Rebuilding the face of a two-helix minibinder against a Finegoldia DUF3284 protein

The target is a DUF3284 domain-containing protein from Finegoldia, and the sequence used here may be only one domain of it. The binder is a minibinder of 66 residues, mostly two helices. Every structure here is modelled, and every effect on binding is a computed interface score, not a laboratory measurement.

Target sequence: MGELKKREEFKSDKSRVFQTIKDRLLDNSKPTGVENQYVIDNLGVTMTYTIKEIVENEKMYIDLNSKSIDGYLNFDFGDTNSGSFVDLDMKLHNKSLFGGLMNFVMDVEKLENKLVYELKKELGEL

Starting design: SDEEFYREMKEEAEEYLREFKRRLRRRFKDSGDDDSEERVERIYRAAKEEVQINIREFGGILRFFN

Modelled complex:
């Protein structure tokens, strides 16, 4: 798979960007009963998210685990003159037997770009 | 859209799966084994199943914002 670190700029202030991400995580998942751990079921496949560190409006570090994938989404937030930025560090490791085949299909950059697009859409910044 | 994303991933994955199957056939052709096509088919089917699961896992990541 791979890792991509990228800074994205937003017109919204960092508190709004932070809260939008947090709300979406909580709205789209269910707690497992383990502290800071949540699951999303997608078409019969479960993705587990664990919040490893969260500092209001400053950072949100989330581990991802599933049958085939281990990785993380790490967000760091800051201010710009006209809004905010987010430093997104996404890493995915495919641990499946045939995981090498997916390295040609799935690009961490494609996933990161789609996530940023959806976030900007939610914020009304497209 | 989410459906367009899944469709595009599935189509691209099918292209790589076809090439993978073709390479398996070449690798096992020299064995002279009568059941080489059956072995190719079994390995291909297992790989396809893993790919389908991976696509759904990636979709789960995207549901983070849906």
């Amino acid at each position: 798979m791979g890792e991509l670190k990228k800074r994205e700029e937003f017109k919204s202030d960092k508190s709004r960007v932070f809260q939008t991400i947090k709300d979406r995580l909580l709205d789209n998942s269910k707690p497992t009963g383990v502290e800071n751990q949540y699951v999303i079921d997608n078409l019969g496949v479960t993705m587990t998210y664990t919040i490893k560190e969260i500092v209001e409006n400053e950072k949100m570090y989330i581990d991802l685990n599933s049958k085939s994938i281990d990785g993380y989404l790490n967000f760091d937030f800051g201010d710009t003159n006209s809004g905010s930025f987010v430093d997104l560090d996404m890493k995915l490791h495919n641990k499946s037997l045939f995981g090498g085949l997916m390295n040609f299909v799935m690009d961490v950059e494609k996933l990161e770009n789609k996530l940023v697009y959806e976030l900007k859409k939610e914020l009304g910044e497209l | 859209s989410d459906e367009e994303f899944y469709r595009e991933m599935k189509e691209e994955a099918e292209e790589y799966l076809r090439e993978f199957k073709r390479r398996l056939r070449r690798r096992f052709k020299d064995s002279g084994d009568d059941d080489s096509e059956e072995r190719v088919e079994r390995i291909y089917r297992a790989a396809k199943e893993e790919v389908q699961i991976n696509i759904r896992e990636f979709g789960g990541i995207l549901r983070f914002f849906n």

In the starting model, both helices lie on the target. Binder helix 1 sets F5, M9, A13, Y16 and F20 along a greasy stretch of the target that runs from F98 to M106. Helix 2 crosses the same region and carries on to the target's strands. On the way, E50 hydrogen-bonds around the target's S96 to F98 loop, and E57 does the same around S66 to S68. F58 fills a pocket near the target's I69 and M106, and the end of the helix tucks L62, F64 and F65 against the target's L25, L115 and L119. The trials below each substitute a few binder residues in the working design, which is the best one so far.

Problem: Trial 1 makes E12F/A47M/E50I. On helix 1, E12 touches the target's V105 and forms a salt bridge with K110. On helix 2, A47 rests against F98, and E50 hydrogen-bonds to S96 and to the backbone of L97 and F98. Any binding penalty from E12F/A47M/E50I?

Solution: Yes, a predicted penalty, so the working design stays as it was. I50 keeps only its contact with the target's F98, F12 just grazes F104, and M47 just grazes L101. The likely reason is that greasy side chains cannot replace the lost salt bridge and hydrogen bonds, though the three changes are not separated.

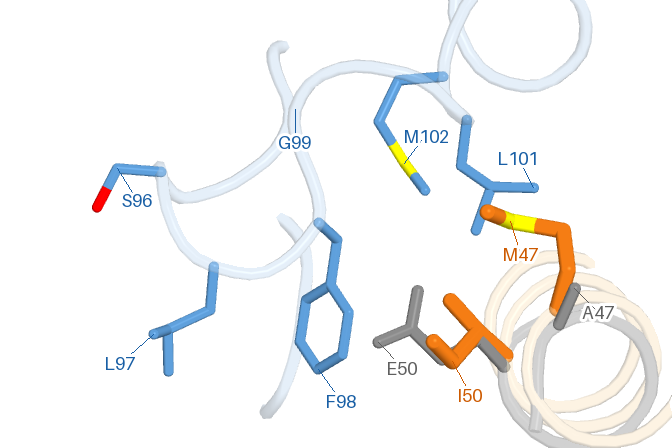
E50I and A47M near the target's S96, L97, F98 and M102, with old side chains in gray, new ones in orange and target residues in blue. Only one of the repeated predictions is pictured each time, with dashes for its possible hydrogen bonds; a bond that most other predictions lack is treated as absent in the text.

Problem: Trial 2 makes R56K/F58L/G60L/R63A, all on helix 2. R56 lies against the target's L43 and V45, F58 fills the pocket around I69, M102 and M106, G60 offers only a backbone hydrogen bond to Y49, and R63 reaches I40, N42 and the backbone of D41. Characterise the binding outcome of R56K/F58L/G60L/R63A.

Solution: Unchanged binding, as predicted, and the working design is kept. L60 gains a broad contact with the target's I40, N42, V45, T46 and M47. Against that, L58 touches less than F58 did, and A63 keeps only a backbone hydrogen bond to N28. Gains and losses probably offset each other.

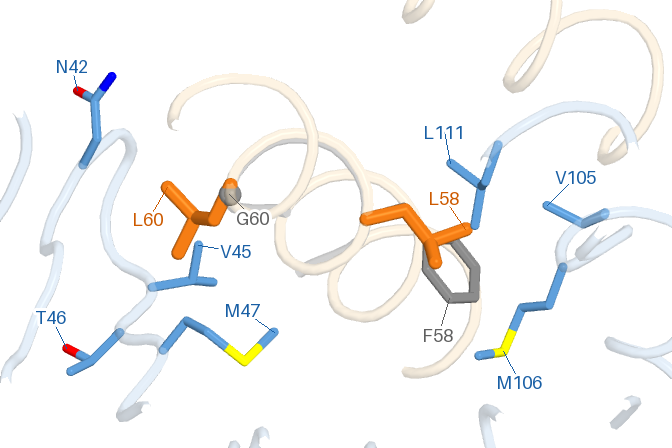
F58L and G60L near the target's V45, M47, M106 and L111.

Problem: Trial 3 makes F20W/E50Y/F58V/G60H. F20, on helix 1, lies against the target's F98 and L101. E50, F58 and G60 have the roles already described: polar contacts at the S96 loop, filling the I69 and M106 pocket, and a lone backbone bond to Y49. Evaluate the effect of F20W/E50Y/F58V/G60H on the affinity of the binder for the target.

Solution: Predicted affinity decreases, and the working design does not change. H60 does gain contacts with the target's strand, including hydrogen bonds to the backbone of N42 and V45. But W20 loses F98, Y50 swaps its bonds at the S96 loop for one to N94, and V58 reaches only M106 and L111. Valine is probably too small for a pocket that held phenylalanine, but the group cannot be untangled.

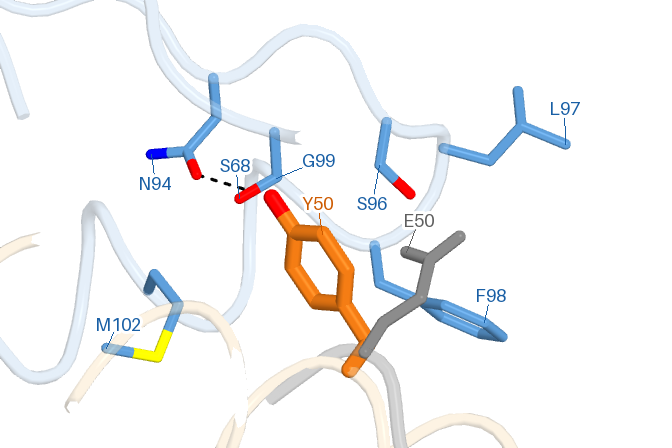
E50Y near the target's S68, N94, S96 and F98.

Problem: Trial 4 makes E12I/Y16A on helix 1. E12 has its salt bridge to the target's K110 and a contact with V105, while Y16 lies against F104 and V105. Does the binder bind the target better with E12I/Y16A?

Solution: No, about the same by prediction, so nothing is carried forward. I12 still touches the target's V105 but gives up the salt bridge, and A16 only grazes its neighbours. The binder's L17 picks up L101. This edge of the interface seems to tolerate the loss of both a charge and a ring.

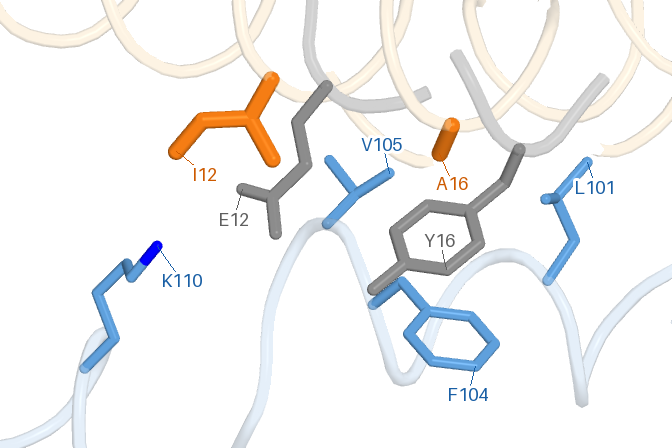
E12I and Y16A near the target's L101, F104, V105 and K110.

Problem: Trial 5 makes E50P/E57D/F58P/R63F, all on helix 2. E50 and E57 hold the two polar loops of the target, F58 fills the greasy pocket between them and the helix end, and R63 reaches I40, N42 and D41. Does E50P/E57D/F58P/R63F give this binder better affinity for the target than the working design has?

Solution: No, far poorer predicted affinity, and the working design stands. The model no longer places the binder with confidence, so there are no new contacts to read. Proline disrupts the regular hydrogen bonding of a helix, and two of them in helix 2 are a likely cause, though E57D and R63F may contribute.

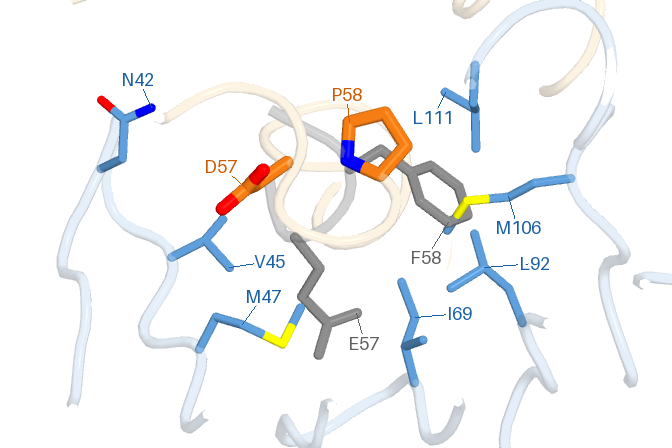
E57D and F58P near the target's V45, M47, I69 and M106.

Problem: Trial 6 makes E19R/R56K/F64L/N66Q. E19 has no steady contact with the target. R56 lies against the target's L43 and V45, F64 against L25 and Y49, and N66, in the tail after helix 2, only grazes R24, N28 and E118. If we swap in the E19R/R56K/F64L/N66Q variant, does the binder hold onto the target any differently?

Solution: Yes, it is predicted to hold on better, and all four substitutions enter the working design. K56 keeps the contacts of R56. L64 keeps L25 and Y49 and adds I40, while Q66 now rests on E118 and makes a backbone hydrogen bond to R24. Firmer contacts at the tail end may explain the gain, but no single change can claim it.

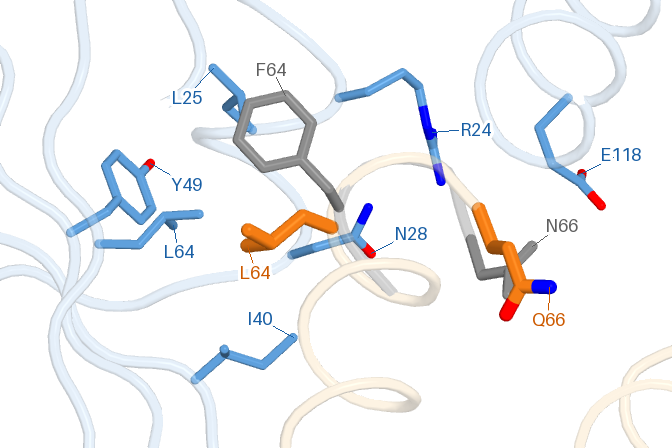
F64L and N66Q near the target's R24, L25, I40, Y49 and E118.

Problem: Trial 7 makes F5L/I55E/E57R. F5, near the start of helix 1, lies against the target's L111. I55 has no steady contact with the target. E57 hydrogen-bonds to S66, S68 and the backbone of K67, and also rests on V45, M47 and I69. Any binding penalty from F5L/I55E/E57R?

Solution: Yes, a large predicted penalty, and the working design is unchanged. Again the model settles on no trustworthy placement, so the contacts cannot say which change matters. One plausible contributor is E57R, which reverses the charge in the middle of a hydrogen-bonding cluster.

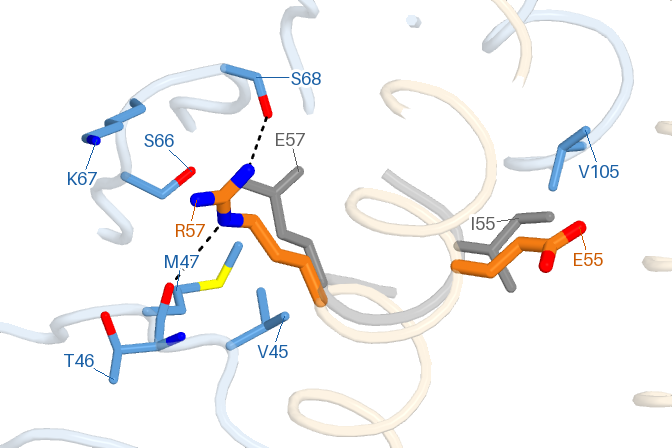
E57R and I55E near the target's V45, M47, S66, K67 and S68.

Problem: Trial 8 makes A46N/E50K/F58Y on helix 2. A46 touches the target's F98, E50 in the current model touches only L97, and F58 lies against I69, L92 and M106. Characterise the binding outcome of A46N/E50K/F58Y.

Solution: Unchanged binding is the prediction, and the working design stays. All three new residues keep the contacts of the old ones, and Y58 adds a hydrogen bond to the target's N94. Tyrosine keeps the aromatic ring, which probably explains why the pocket accepts it, but the extra bond brings no visible gain.

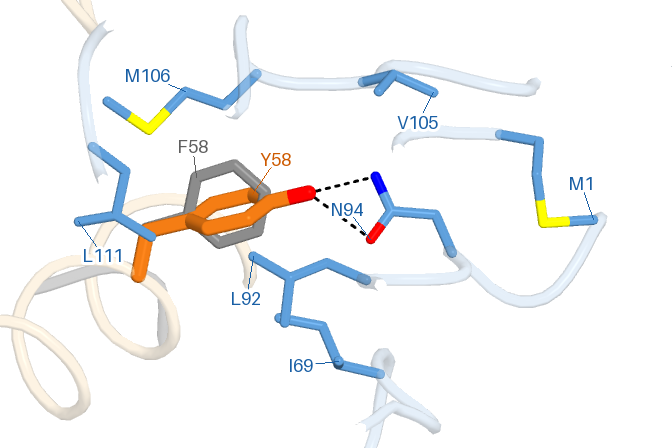
F58Y near the target's I69, L92, N94 and M106.

Problem: Trial 9 makes Y16V/R63K. Y16 now touches the target's M102, N103 and F104 and hydrogen-bonds to the backbone of N103. R63 lies against I40 and N42, with hydrogen bonds to N42 and the backbone of D41. Evaluate the effect of Y16V/R63K on the affinity of the binder for the target.

Solution: No discernible effect on predicted affinity, so neither is adopted. V16 loses the hydrogen bond but finds the target's L101, F104 and V105. K63 keeps I40 and the bond to the backbone of D41. Valine is greasy and lysine keeps the positive charge, so both are probably mild replacements here.

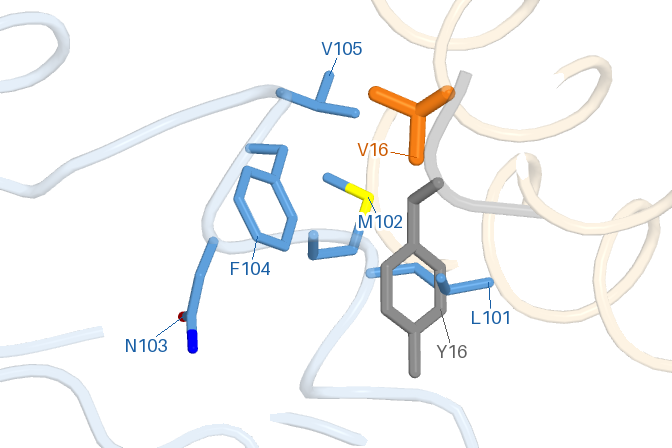
Y16V near the target's L101, M102, N103, F104 and V105.

Problem: Trial 10 makes F5L/R27M/K56L/E57F. F5 touches the target's L111, R27 at most grazes L101, K56 lies against L43 and V45, and E57 is in its cluster of hydrogen bonds with S66, K67 and S68. Does the binder bind the target better with F5L/R27M/K56L/E57F?

Solution: No, far worse by prediction, and the working design remains. L56 keeps everything K56 had, so the contacts offer no case against it. L5 loses its steady contact, and F57 touches the target's M47, S66, I69 and L92 but makes no hydrogen bonds. A ring that cannot satisfy the polar groups there is a likely part of the problem.

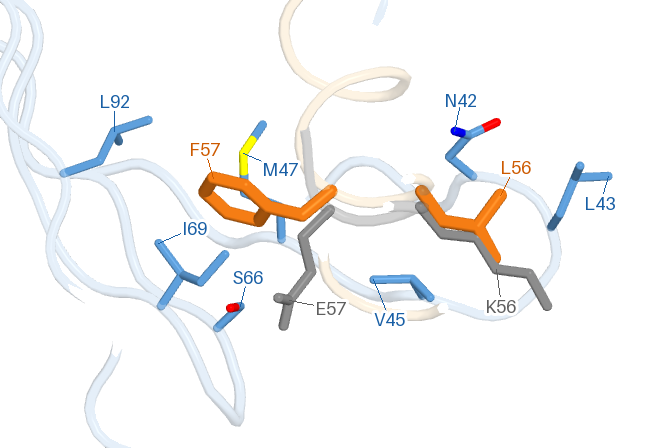
E57F and K56L near the target's L43, V45, M47, S66 and I69.

Problem: Trial 11 makes A47P/E57D on helix 2. A47 rests against the target's F98 and M102, and E57 has its usual bonds to the S66 to S68 loop along with contacts to V45, M47 and I69. Does A47P/E57D give this binder better affinity for the target than the working design has?

Solution: No, the predicted affinity is far poorer, and the working design is retained. D57 still hydrogen-bonds to the target's S66 and S68 but, being shorter, no longer touches V45 or M47. P47 keeps F98 and loses M102. Proline inside a helix is a likely culprit, with the shorter acid possibly adding to it.

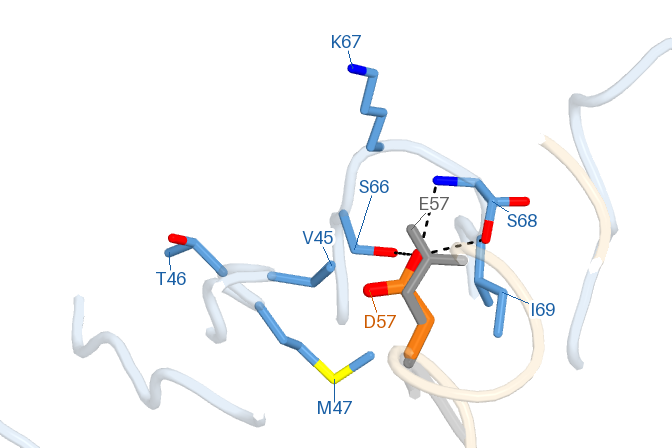
E57D near the target's V45, M47, S66, S68 and I69.

Problem: Trial 12 makes Y16A/G60L/Q66L. Y16 touches the target's M102, N103 and F104 and bonds to the backbone of N103. G60 only grazes I40 and N42, and Q66 rests on E118 with a backbone hydrogen bond to R24. If we swap in the Y16A/G60L/Q66L variant, does the binder hold onto the target any differently?

Solution: Yes, the model expects it to hold on better, and all three substitutions join the working design. L60 now spreads over the target's I40, D41, N42, V45, T46 and M47, L66 keeps the contacts of Q66, and A16 does little. The new greasy contact at 60 is the likeliest source of the gain, yet G60L also appeared in trial 2 without a net benefit, so its company matters.

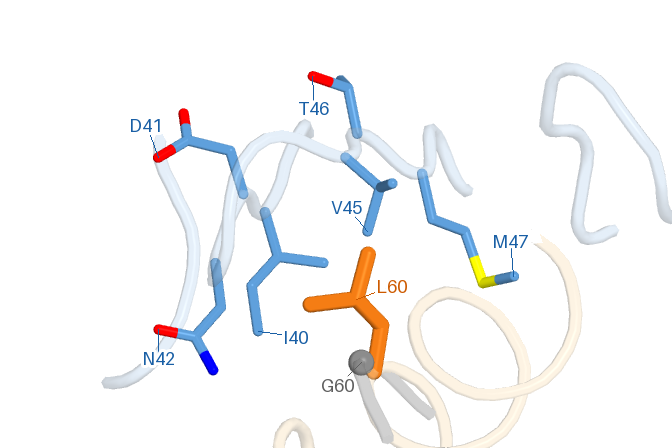
G60L near the target's I40, N42, V45, T46 and M47.

Problem: Trial 13 makes D2L/M9F on helix 1. D2 has no steady contact with the target, and M9 rests against V105. Any binding penalty from D2L/M9F?

Solution: Yes, a penalty is predicted, and the working design stays put. F9 actually touches more than M9 did, adding the target's M102 and M106, and L2 still touches nothing steadily. Elsewhere, the binder's E8 loses a salt bridge to K110. The contacts at the edited positions do not explain the result.

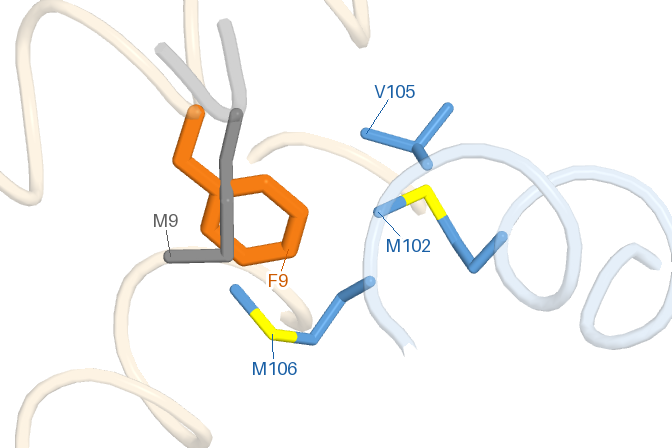
M9F near the target's M102, V105 and M106.

Problem: Trial 14 makes F58L/L62Y on helix 2. F58 fills the pocket lined by the target's M1, I69, L92, M106 and L111, and L62 rests on K114. Characterise the binding outcome of F58L/L62Y.

Solution: Improved binding, according to the prediction, and both substitutions are carried forward. L58 keeps the target's M1, I69 and M106 but gives up several other contacts. Y62 stays on K114 and adds E118, with a hydrogen bond to it. That new polar contact may be what pays, though the pair was not split.

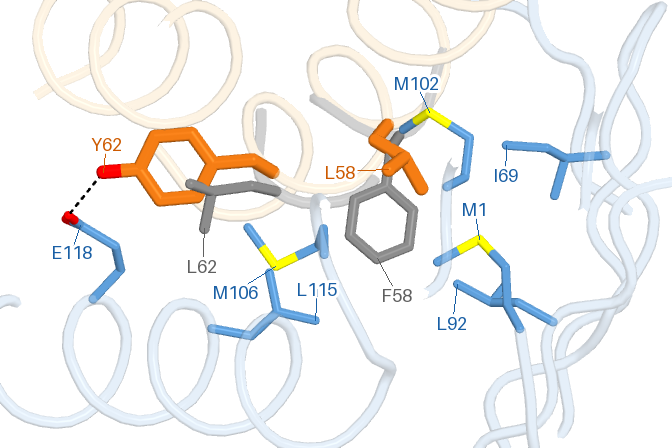
F58L and L62Y near the target's M1, I69, M106 and E118.

Problem: Trial 15 makes M9F/F20L/R63E. M9 touches the target's V105 and M106, F20 touches F98 and L101, and R63 rests on N42 with a backbone hydrogen bond to N28. Evaluate the effect of M9F/F20L/R63E on the affinity of the binder for the target.

Solution: Affinity decreases in the prediction, and the working design is kept. F9 now touches only the target's K110, and L20 loses F98. E63 keeps the bond to N28 and gains one to N42. The thinner greasy contact along helix 1 probably matters, but no single change is isolated.

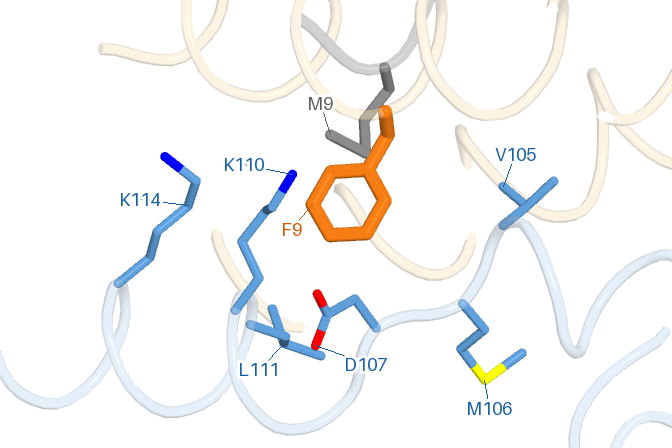
M9F near the target's V105, M106, K110 and K114.

Problem: Trial 16 makes F5Y/E57Y/L60F. F5 touches the target's M106, L111 and K114, E57 hydrogen-bonds to S66, S68 and the backbone of K67, and L60 covers the strand from I40 to M47. Does the binder bind the target better with F5Y/E57Y/L60F?

Solution: No, much worse by prediction, and nothing is adopted. F60 keeps every contact of L60, so the contacts do not implicate it. Y5 merely grazes M106 and K114, and Y57 rests on the target's serines without hydrogen-bonding to them. The loss of the acid at 57 is a likely contributor.

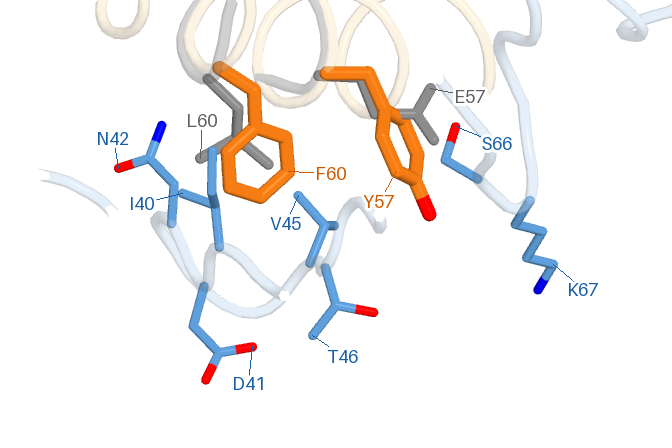
E57Y and L60F near the target's I40, N42, V45, S66 and K67.

Problem: Trial 17 makes E12I/N54T. E12 now touches only the target's V105, and N54, on helix 2, hydrogen-bonds to S68 and S96 and rests against M102. Does E12I/N54T give this binder better affinity for the target than the working design has?

Solution: No, about equal predicted affinity, so the working design is unchanged. I12 moves to the target's K110. T54 trades its two hydrogen bonds for one to N94 and adds a contact with M106. Threonine is also small and polar, which probably makes it a fair stand-in.

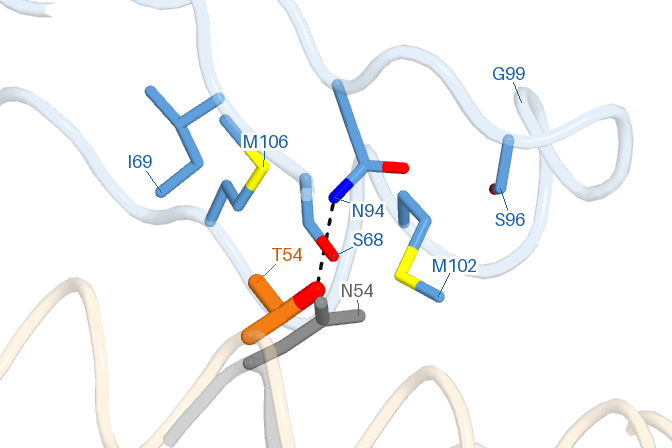
N54T near the target's S68, N94, S96, M102 and M106.

Problem: Trial 18 makes E57T/F65V. E57 has its hydrogen bonds to the S66 to S68 loop, and F65, near the end of helix 2, fills a pocket lined by the target's L25, L73, F75, L115 and L119. If we swap in the E57T/F65V variant, does the binder hold onto the target any differently?

Solution: Yes, it is predicted to lose hold, and the working design stands. V65 keeps only the target's L115, and T57 keeps a single hydrogen bond, to S68. Both side chains are smaller than what they replace, which probably leaves space unfilled, though their shares cannot be told apart.

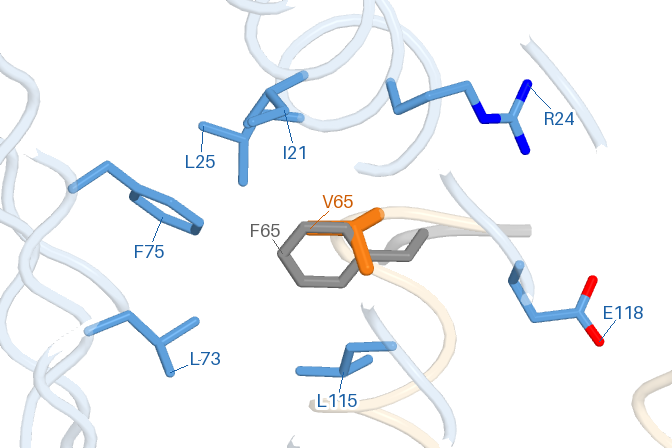
F65V near the target's L25, L73, F75 and L115.

The best design overall is therefore the one reached in trial 14. It differs from the start by Y16A, E19R, R56K, F58L, G60L, L62Y, F64L and N66L, and its predicted binding is far better.

Final design: SDEEFYREMKEEAEEALRRFKRRLRRRFKDSGDDDSEERVERIYRAAKEEVQINIKELGLIYRLFL

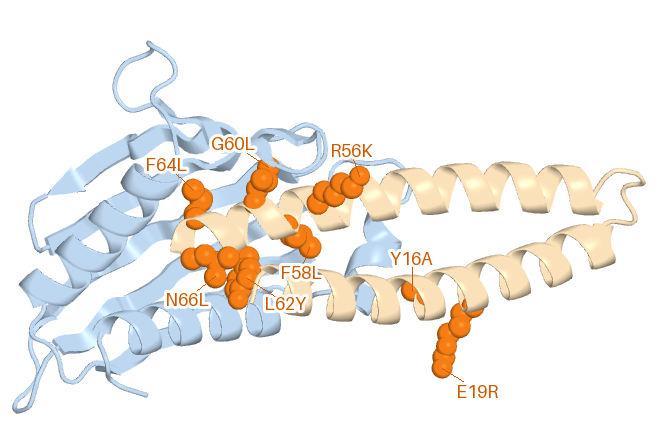
The whole final complex, with the target in pale blue, the binder in pale orange and the side chains that differ from the start as orange spheres.

What does this target want from a binder? The predictions favor an acid that reaches the S66 to S68 loop. Glutamate at 57 does this, and every trial that replaced it, whether with D, R, F, Y or T, came out worse, though always alongside other changes. Glutamate at 50 plays a similar part at the S96 to F98 loop. I, Y and P there came with losses, while K was tolerated in one background.

Around these polar points, the predictions favor greasy side chains that fit. Phenylalanine at 5, 20 and 65 is worth keeping, since each replacement tried came in a losing group. Methionine at 9 looks better than phenylalanine. Position 58 takes leucine or tyrosine, while valine there came with a loss. Leucine at 60 covers the target's strand from I40 to M47, and leucine at 64 and 66 suits the tail end, where tyrosine at 62 can also meet K114 and E118.

Positions 12 and 16 are more forgiving: isoleucine at 12 and alanine or valine at 16 cost nothing visible. At 63, lysine and alanine passed, while F and E came in losing groups. The clearest things to avoid are proline within helix 2, present in two of the heaviest predicted losses, and a side chain at 57 that gives up the glutamate's hydrogen bonds.